# Mutating a minibinder against a beta-glucosidase

The target is a beta-glucosidase from Marasmiineae, possibly just one domain of it.

Target sequence: MFPFGFGLSYSTFEYSALKCSAISPEGNFTVTFTIKNTSNVYGREVAQIYISDDEVSLPRAQRELKGFKKVALRPGESKTAEVHLDRDALGFYDERRGEWVSEKGIFSVFVGASSEEIKLKESIELVHGLSWRGL

Starting binder: QLSAAERRAEFQRRFAEAAKEFILSLPDDDPFSGYYAIHRGRGYTLYLETDDPNAPREPLFYFPYR

Co-folded model of the target and the binder:
């Protein structure tokens, strides 16, 4: 039987350079960040993007998962990932109104390996609220 | 025991794990730039992010809120 951990390797990743574009009047924006494979083995990382509507609250309980991006990286390789999000990323469904709503204000964008492993955070501003019907 | 907020966070975590497994099962050279998640009432749906704004959203995976 192999010793504990023998024959098993896993990739490790470093996140950096989180940048978010301004939010367009239609609610579109991009989330850009860099991932580096800091291990000696080929690896895949599925980055997760969470958004909350209040940067000062306890965002873990109020952070909503909005997207994923898979990158495949050779040892030591870095790639810049770009995820395109729209008004749905900032919205919630208001059951009383029967509409999707995004409210003006400051949102926090979180990027990490899981909800428990947030690596990067940035703030963005929605300067005008939106509402829409349907998906 | 758990509050509504805690149950929602747990549900989201379970969805994130399932979606990650699904995404990792796809070829590394798949044609999609990313994936996005929409939560509505009864669960999460994972959608493909595409570069074509006129394409209808194609659901890949539904994860019920239970």

All the structures and changes in binding described here come from computation, and none has been measured.

## Mutant 1

What F to Y at position 15 and A to L at position 16 do, basically, is sharply reduce predicted binding. In the starting binder, F15 rests against target L65 and F68, while its helix neighbour A16 grazes those residues and target Q48 and Y50. The mutant cannot be placed reliably on the target. Both mutations add bulk, so crowding is plausible, but either could be responsible. The starting design remains the current lead.

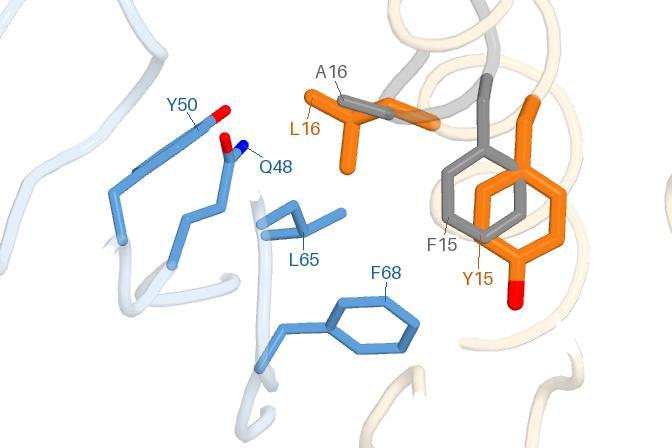
F to Y at position 15 and A to L at position 16, with old side chains gray, new ones orange, and target Q48, Y50, L65 and F68 blue. In every panel, a dashed line is a polar contact in that particular model; the discussion ignores those that don't recur across predictions.

## Mutant 2

With F to L at position 15, I to L at position 23 and Y to L at position 47, the binder is predicted to underperform the current lead. Its L15 still reaches target L65 but misses F68. Its L23 keeps the contacts with target V46, F68 and K70, and position 47 gives up a faint touch on target L135. The binder also shifts, breaking the hydrogen bond from its Q12 to the target R63 backbone. The missing ring at 15 is a reasonable suspect, though it is not isolated here.

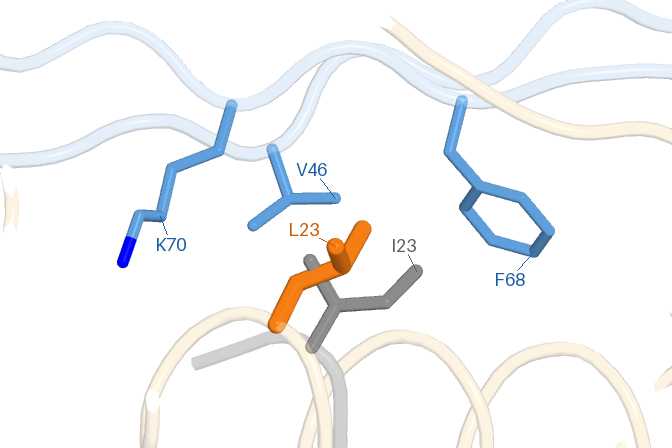
I to L at position 23, beside target V46, F68 and K70.

## Mutant 3

Consider L to I at position 24, which greatly worsens predicted binding. Binder L24 lies against target R44 and V46, and its backbone hydrogen bonds to R44. With isoleucine, no dependable complex emerges. The two side chains are equal in size and both hydrophobic, so shape is the likely issue: isoleucine branches right beside the backbone, which may suit neither the helix nor this surface.

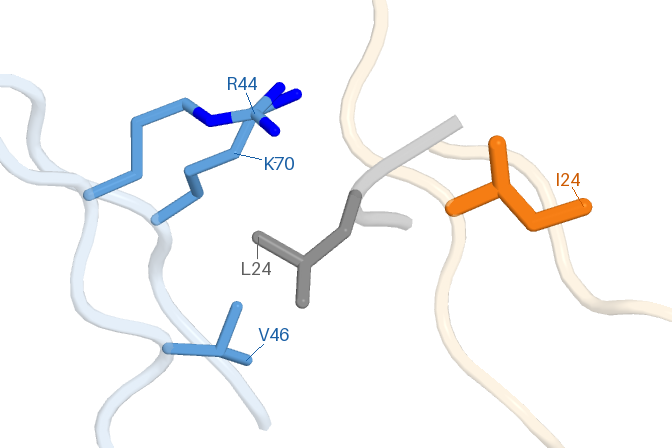
L to I at position 24, laid onto the earlier design's pose, with target R44, V46 and K70.

## Mutant 4

The effect of A to N at position 19, Y to D at position 35 and I to V at position 38 is to reduce modelled binding. Binder N19 still touches target F68, but D35 abandons tyrosine's packing and backbone pairing with F68 for a salt bridge to target K69. Binder V38 leaves target D88 and L135 to lie along L65 through F68, pairing with the K66 backbone. The strand appears to have slipped, and the new contacts presumably fail to repay the lost ones.

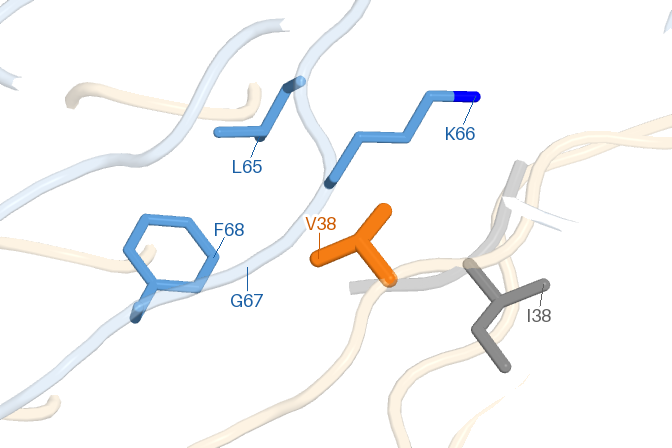
I to V at position 38, with the old binder laid onto the new pose beside target L65, K66, G67 and F68.

## Mutant 5

With S to D at position 33, the binder is predicted to outperform the current lead. Its S33 offers only a backbone hydrogen bond to target K69. Aspartate lies against that lysine, forms a salt bridge with it, and pairs backbone to backbone with target K70. An acid beside two lysines makes chemical sense and probably explains the gain. This mutant becomes the current lead.

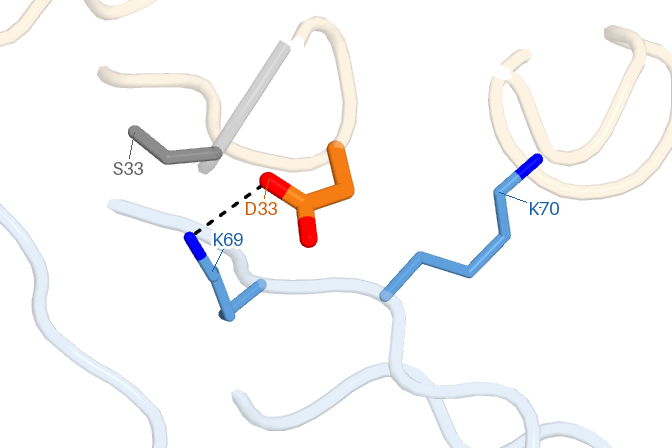
S to D at position 33, with the old binder laid onto the new pose beside target K69 and K70.

## Mutant 6

Consider Y to S at position 36 and E to S at position 49, which together improve predicted binding. Binder position 36 only skims target K66, G67 and L85 either way. Binder S49 keeps the hydrogen bond to the target H84 backbone but loses glutamate's other contacts with that histidine, while binder D28 picks up packing against target A72. These contacts do not really explain the gain. Both serines are carried forward.

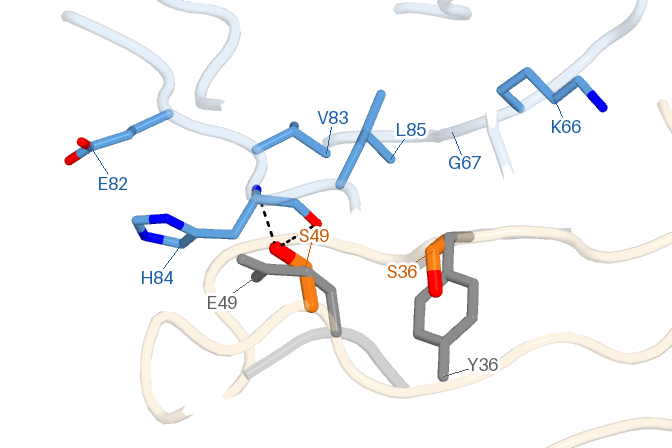
Y to S at position 36 and E to S at position 49, with target K66, G67 and E82 through L85.

## Mutant 7

What F to Y at position 32, T to S at position 50 and Y to E at position 65 do is leave predicted binding about where it was. All sit in binder loops: 32 still brushes target K69, 50 still brushes target H84, and 65 has no lasting partner. A salt bridge appears between binder R8 and target E64 without evident net benefit. The current lead stays.

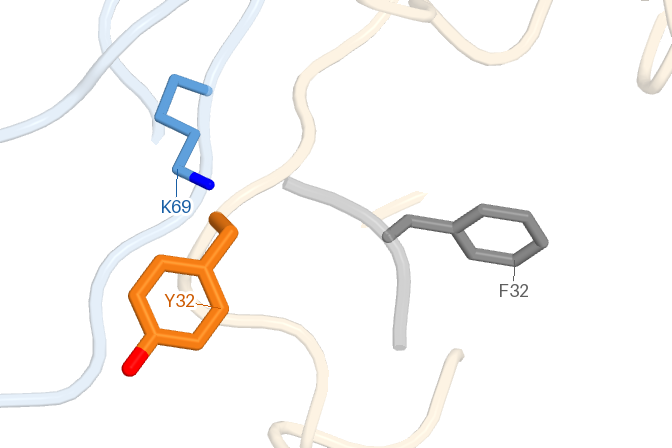
F to Y at position 32, with the old binder laid onto the new pose beside target K69.

## Mutant 8

With G to M at position 34 and Y to F at position 44, the binder is predicted to fall far behind the current lead. Its G34 scarcely meets target F68 and K69, whereas methionine presses against target K69, V83 and H84. Binder position 44 stays marginal to target L65. Meanwhile, binder L24 loses its backbone hydrogen bond to target R44. Methionine may act as a wedge under the strand, though the lost hydroxyl at 44 could also matter.

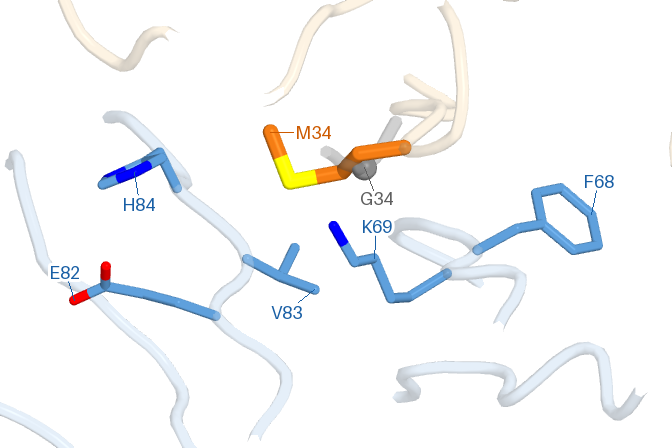
G to M at position 34, among target F68, K69, E82, V83 and H84.

## Mutant 9

Take R to L at position 13, P to Q at position 27 and R to K at position 57, which together improve computed binding. Binder L13 just reaches target S115, and K57 preserves the salt bridges to target D86 and D88.

The larger change is in the loop after the helix. The backbone hydrogen bond to target K70 passes from binder position 27 to D28, and binder D29 takes over from D28 in pairing with target R44. Removing proline may let the loop settle better, but no single mutation can claim the gain. All three join the current lead.

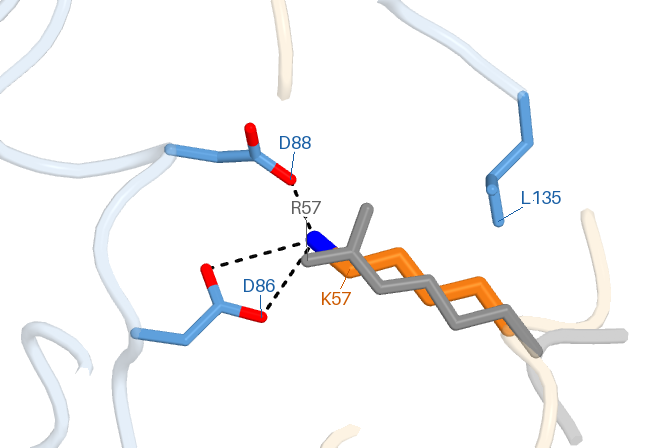
R to K at position 57, with target D86, D88 and L135.

## Mutant 10

What F to W at position 15 and I to T at position 38 do is cut predicted binding severely. Binder W15 still contacts target L65 and F68, and T38 still meets target D88. Along the binder helix, however, Q12 loses its hydrogen bond to target R63 and its packing on L65, and L24 loses its bond to target R44. Perhaps the larger ring displaces the helix, although threonine may contribute.

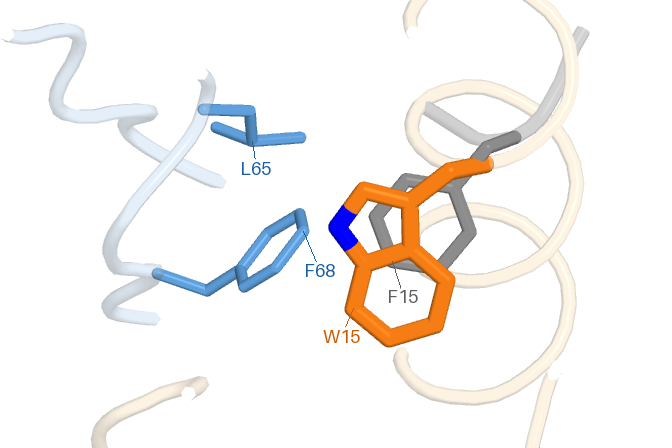
F to W at position 15, against target L65 and F68.

## Mutant 11

With Q to G at position 12, D to G at position 28 and D to Q at position 51, the binder is expected to underperform the current lead by a wide margin. Its Q12 hydrogen bonds to the backbone of target R63 and L65 and lies against E64 and L65; glycine does none of this. Binder G28 loses the hydrogen bond to target K70, and nearby D30 loses its salt bridge to target K79. Position 51 still touches target H84. Besides removing contacts, the glycines probably loosen the helix and loop.

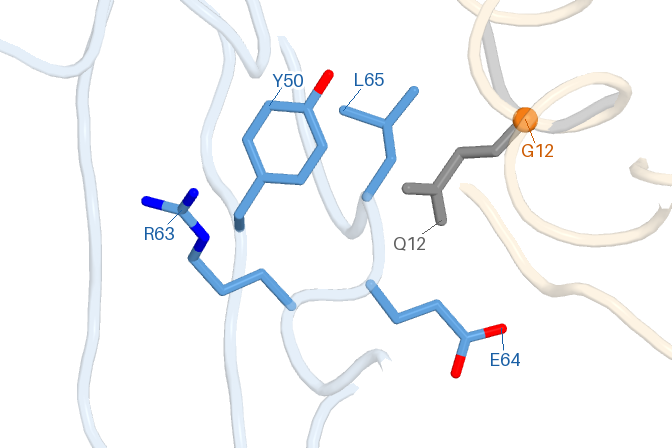
Q to G at position 12, with target Y50, R63, E64 and L65.

## Mutant 12

Consider F to L at position 15 and L to I at position 46, which greatly weaken predicted binding. In the current lead, F15 from the helix and L46 from the second strand converge on target F68. The mutant has no trustworthy placement to inspect. Since leucine at 15 misses F68 in mutant 2, altering both residues may leave that ring poorly covered.

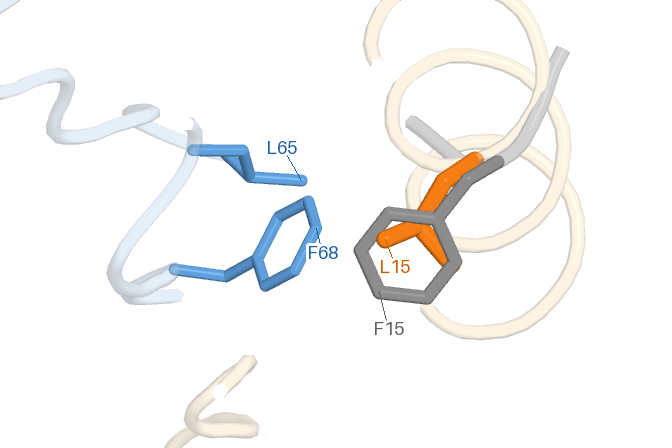
F to L at position 15, with target L65 and F68.

## Mutant 13

The effect of F to H at position 15, T to R at position 50 and P to T at position 53 is a steep drop in predicted binding. Binder T50 and P53 only graze target H84 and N28, respectively, while F15 covers target L65 and F68. The mutant's position on the target is uncertain. A polar ring on that hydrophobic patch seems the likeliest cause, though the loop mutations cannot be excluded.

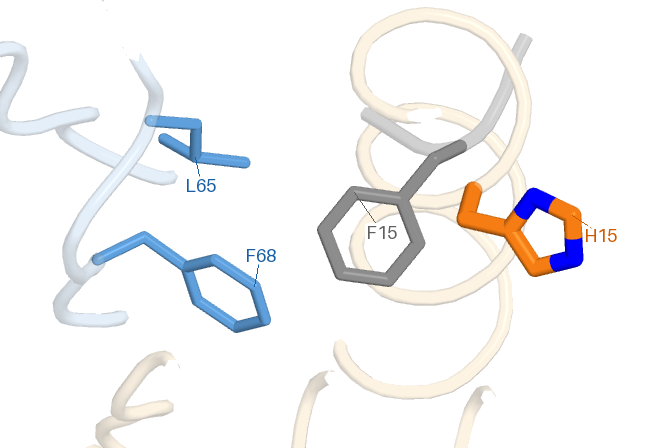
F to H at position 15, with target L65 and F68.

## Mutant 14

With L to F at position 13, I to V at position 23 and S to D at position 36, the binder is predicted to trail the current lead badly. Of the original residues, only I23 is closely engaged, against target V46, F68 and K70. No convincing complex is found for the mutant. Valine may underfill that site, and aspartate is generally a poor strand former, but these effects cannot be separated from the change at 13.

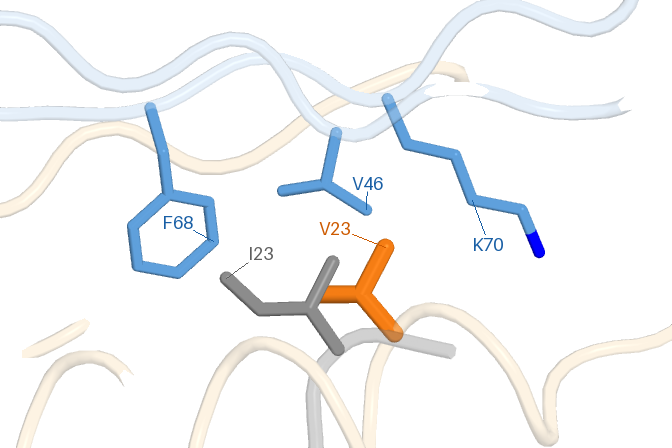
I to V at position 23, with target V46, F68 and K70.

## Mutant 15

Take L to V at position 24, Y to L at position 35 and L to F at position 46, which make predicted binding much worse. Binder Y35 and L46 both bear on target F68 in the current lead, and L24 on target R44 and V46. The mutant cannot be positioned with confidence. Valine shares the branching of isoleucine in mutant 3, so it might be enough alone, though the packing around F68 may suffer too.

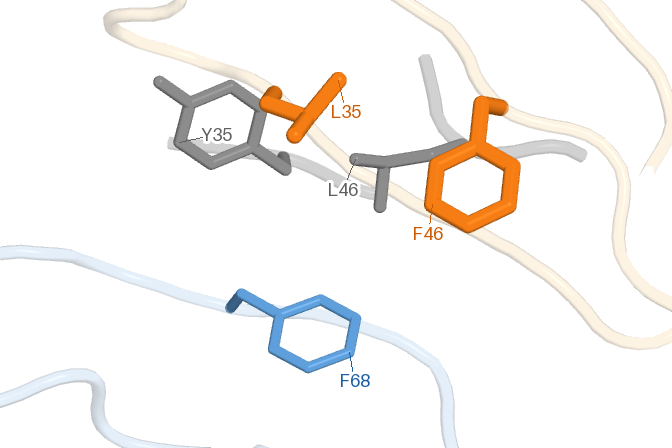
Y to L at position 35 and L to F at position 46, laid onto the earlier design's pose beside target F68.

## Mutant 16

What H to I at position 39 does, basically, is reduce predicted binding. This binder strand position makes only glancing contact with target W100 before and after, so the contacts offer no explanation. The current lead keeps its histidine.

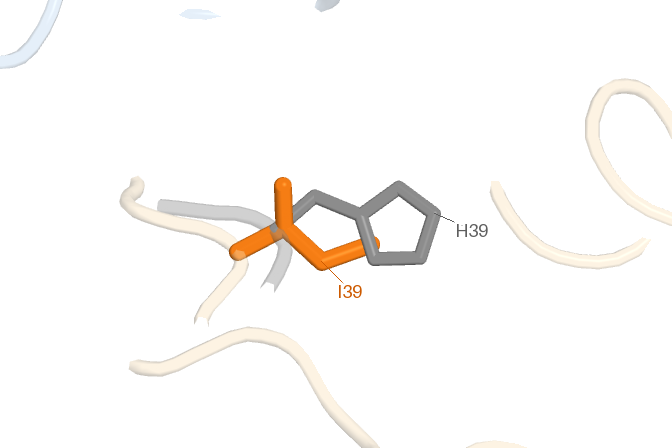
H to I at position 39, with no target residue near enough to draw.

## What this target wants from a binder

The best design is mutant 9, predicted to bind far better than the start, with a confidently modelled interface. Its new residues are L13, Q27, D33, S36, S49 and K57.

Final binder: QLSAAERRAEFQLRFAEAAKEFILSLQDDDPFDGYSAIHRGRGYTLYLSTDDPNAPKEPLFYFPYR

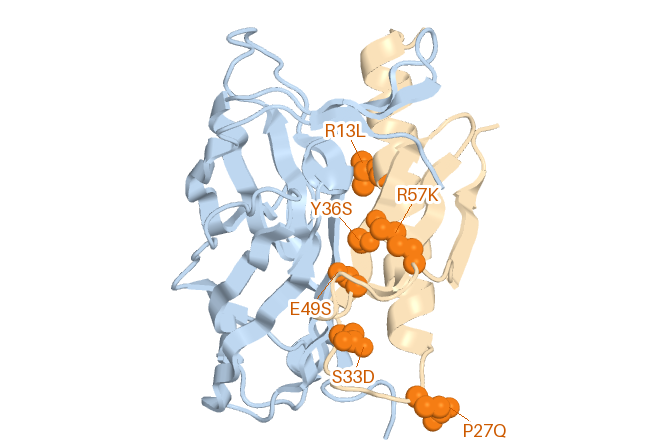
The whole final complex, with the target pale blue, the binder pale orange, and side chains that differ from the start as orange spheres.

The predictions favor a closely fitted hydrophobic core over target V46, L65 and F68, supplied by binder F15, A19, I23, L24, Y35 and L46. The clearest case is leucine at 24, where even its isomer is very costly. Phenylalanine looks preferred at 15, since every mutant with Y, L, W or H there loses ground, though always alongside other mutations. They also favor keeping the hydrogen bonds to the target's backbone: from the side chain of binder Q12 to R63 and L65, and from the binder backbone at 35 and 37 to F68 and K66.

Around that core, the favored designs match charges. Binder D29 and D30 face target R44 and K79, and a basic residue at 57 faces target D86 and D88. Aspartate at 33 is the only gain traced to a single mutation, although its salt bridge to target K69 is not among the final design's steady contacts.

The predictions argue against beta-branching at 24 and isoleucine at 39 and, less directly, against bulk at 34, glycine at 12 or 28, and reshaping the side chains around target F68. Every predicted gain comes from the edges of the interface, with the core residues left intact.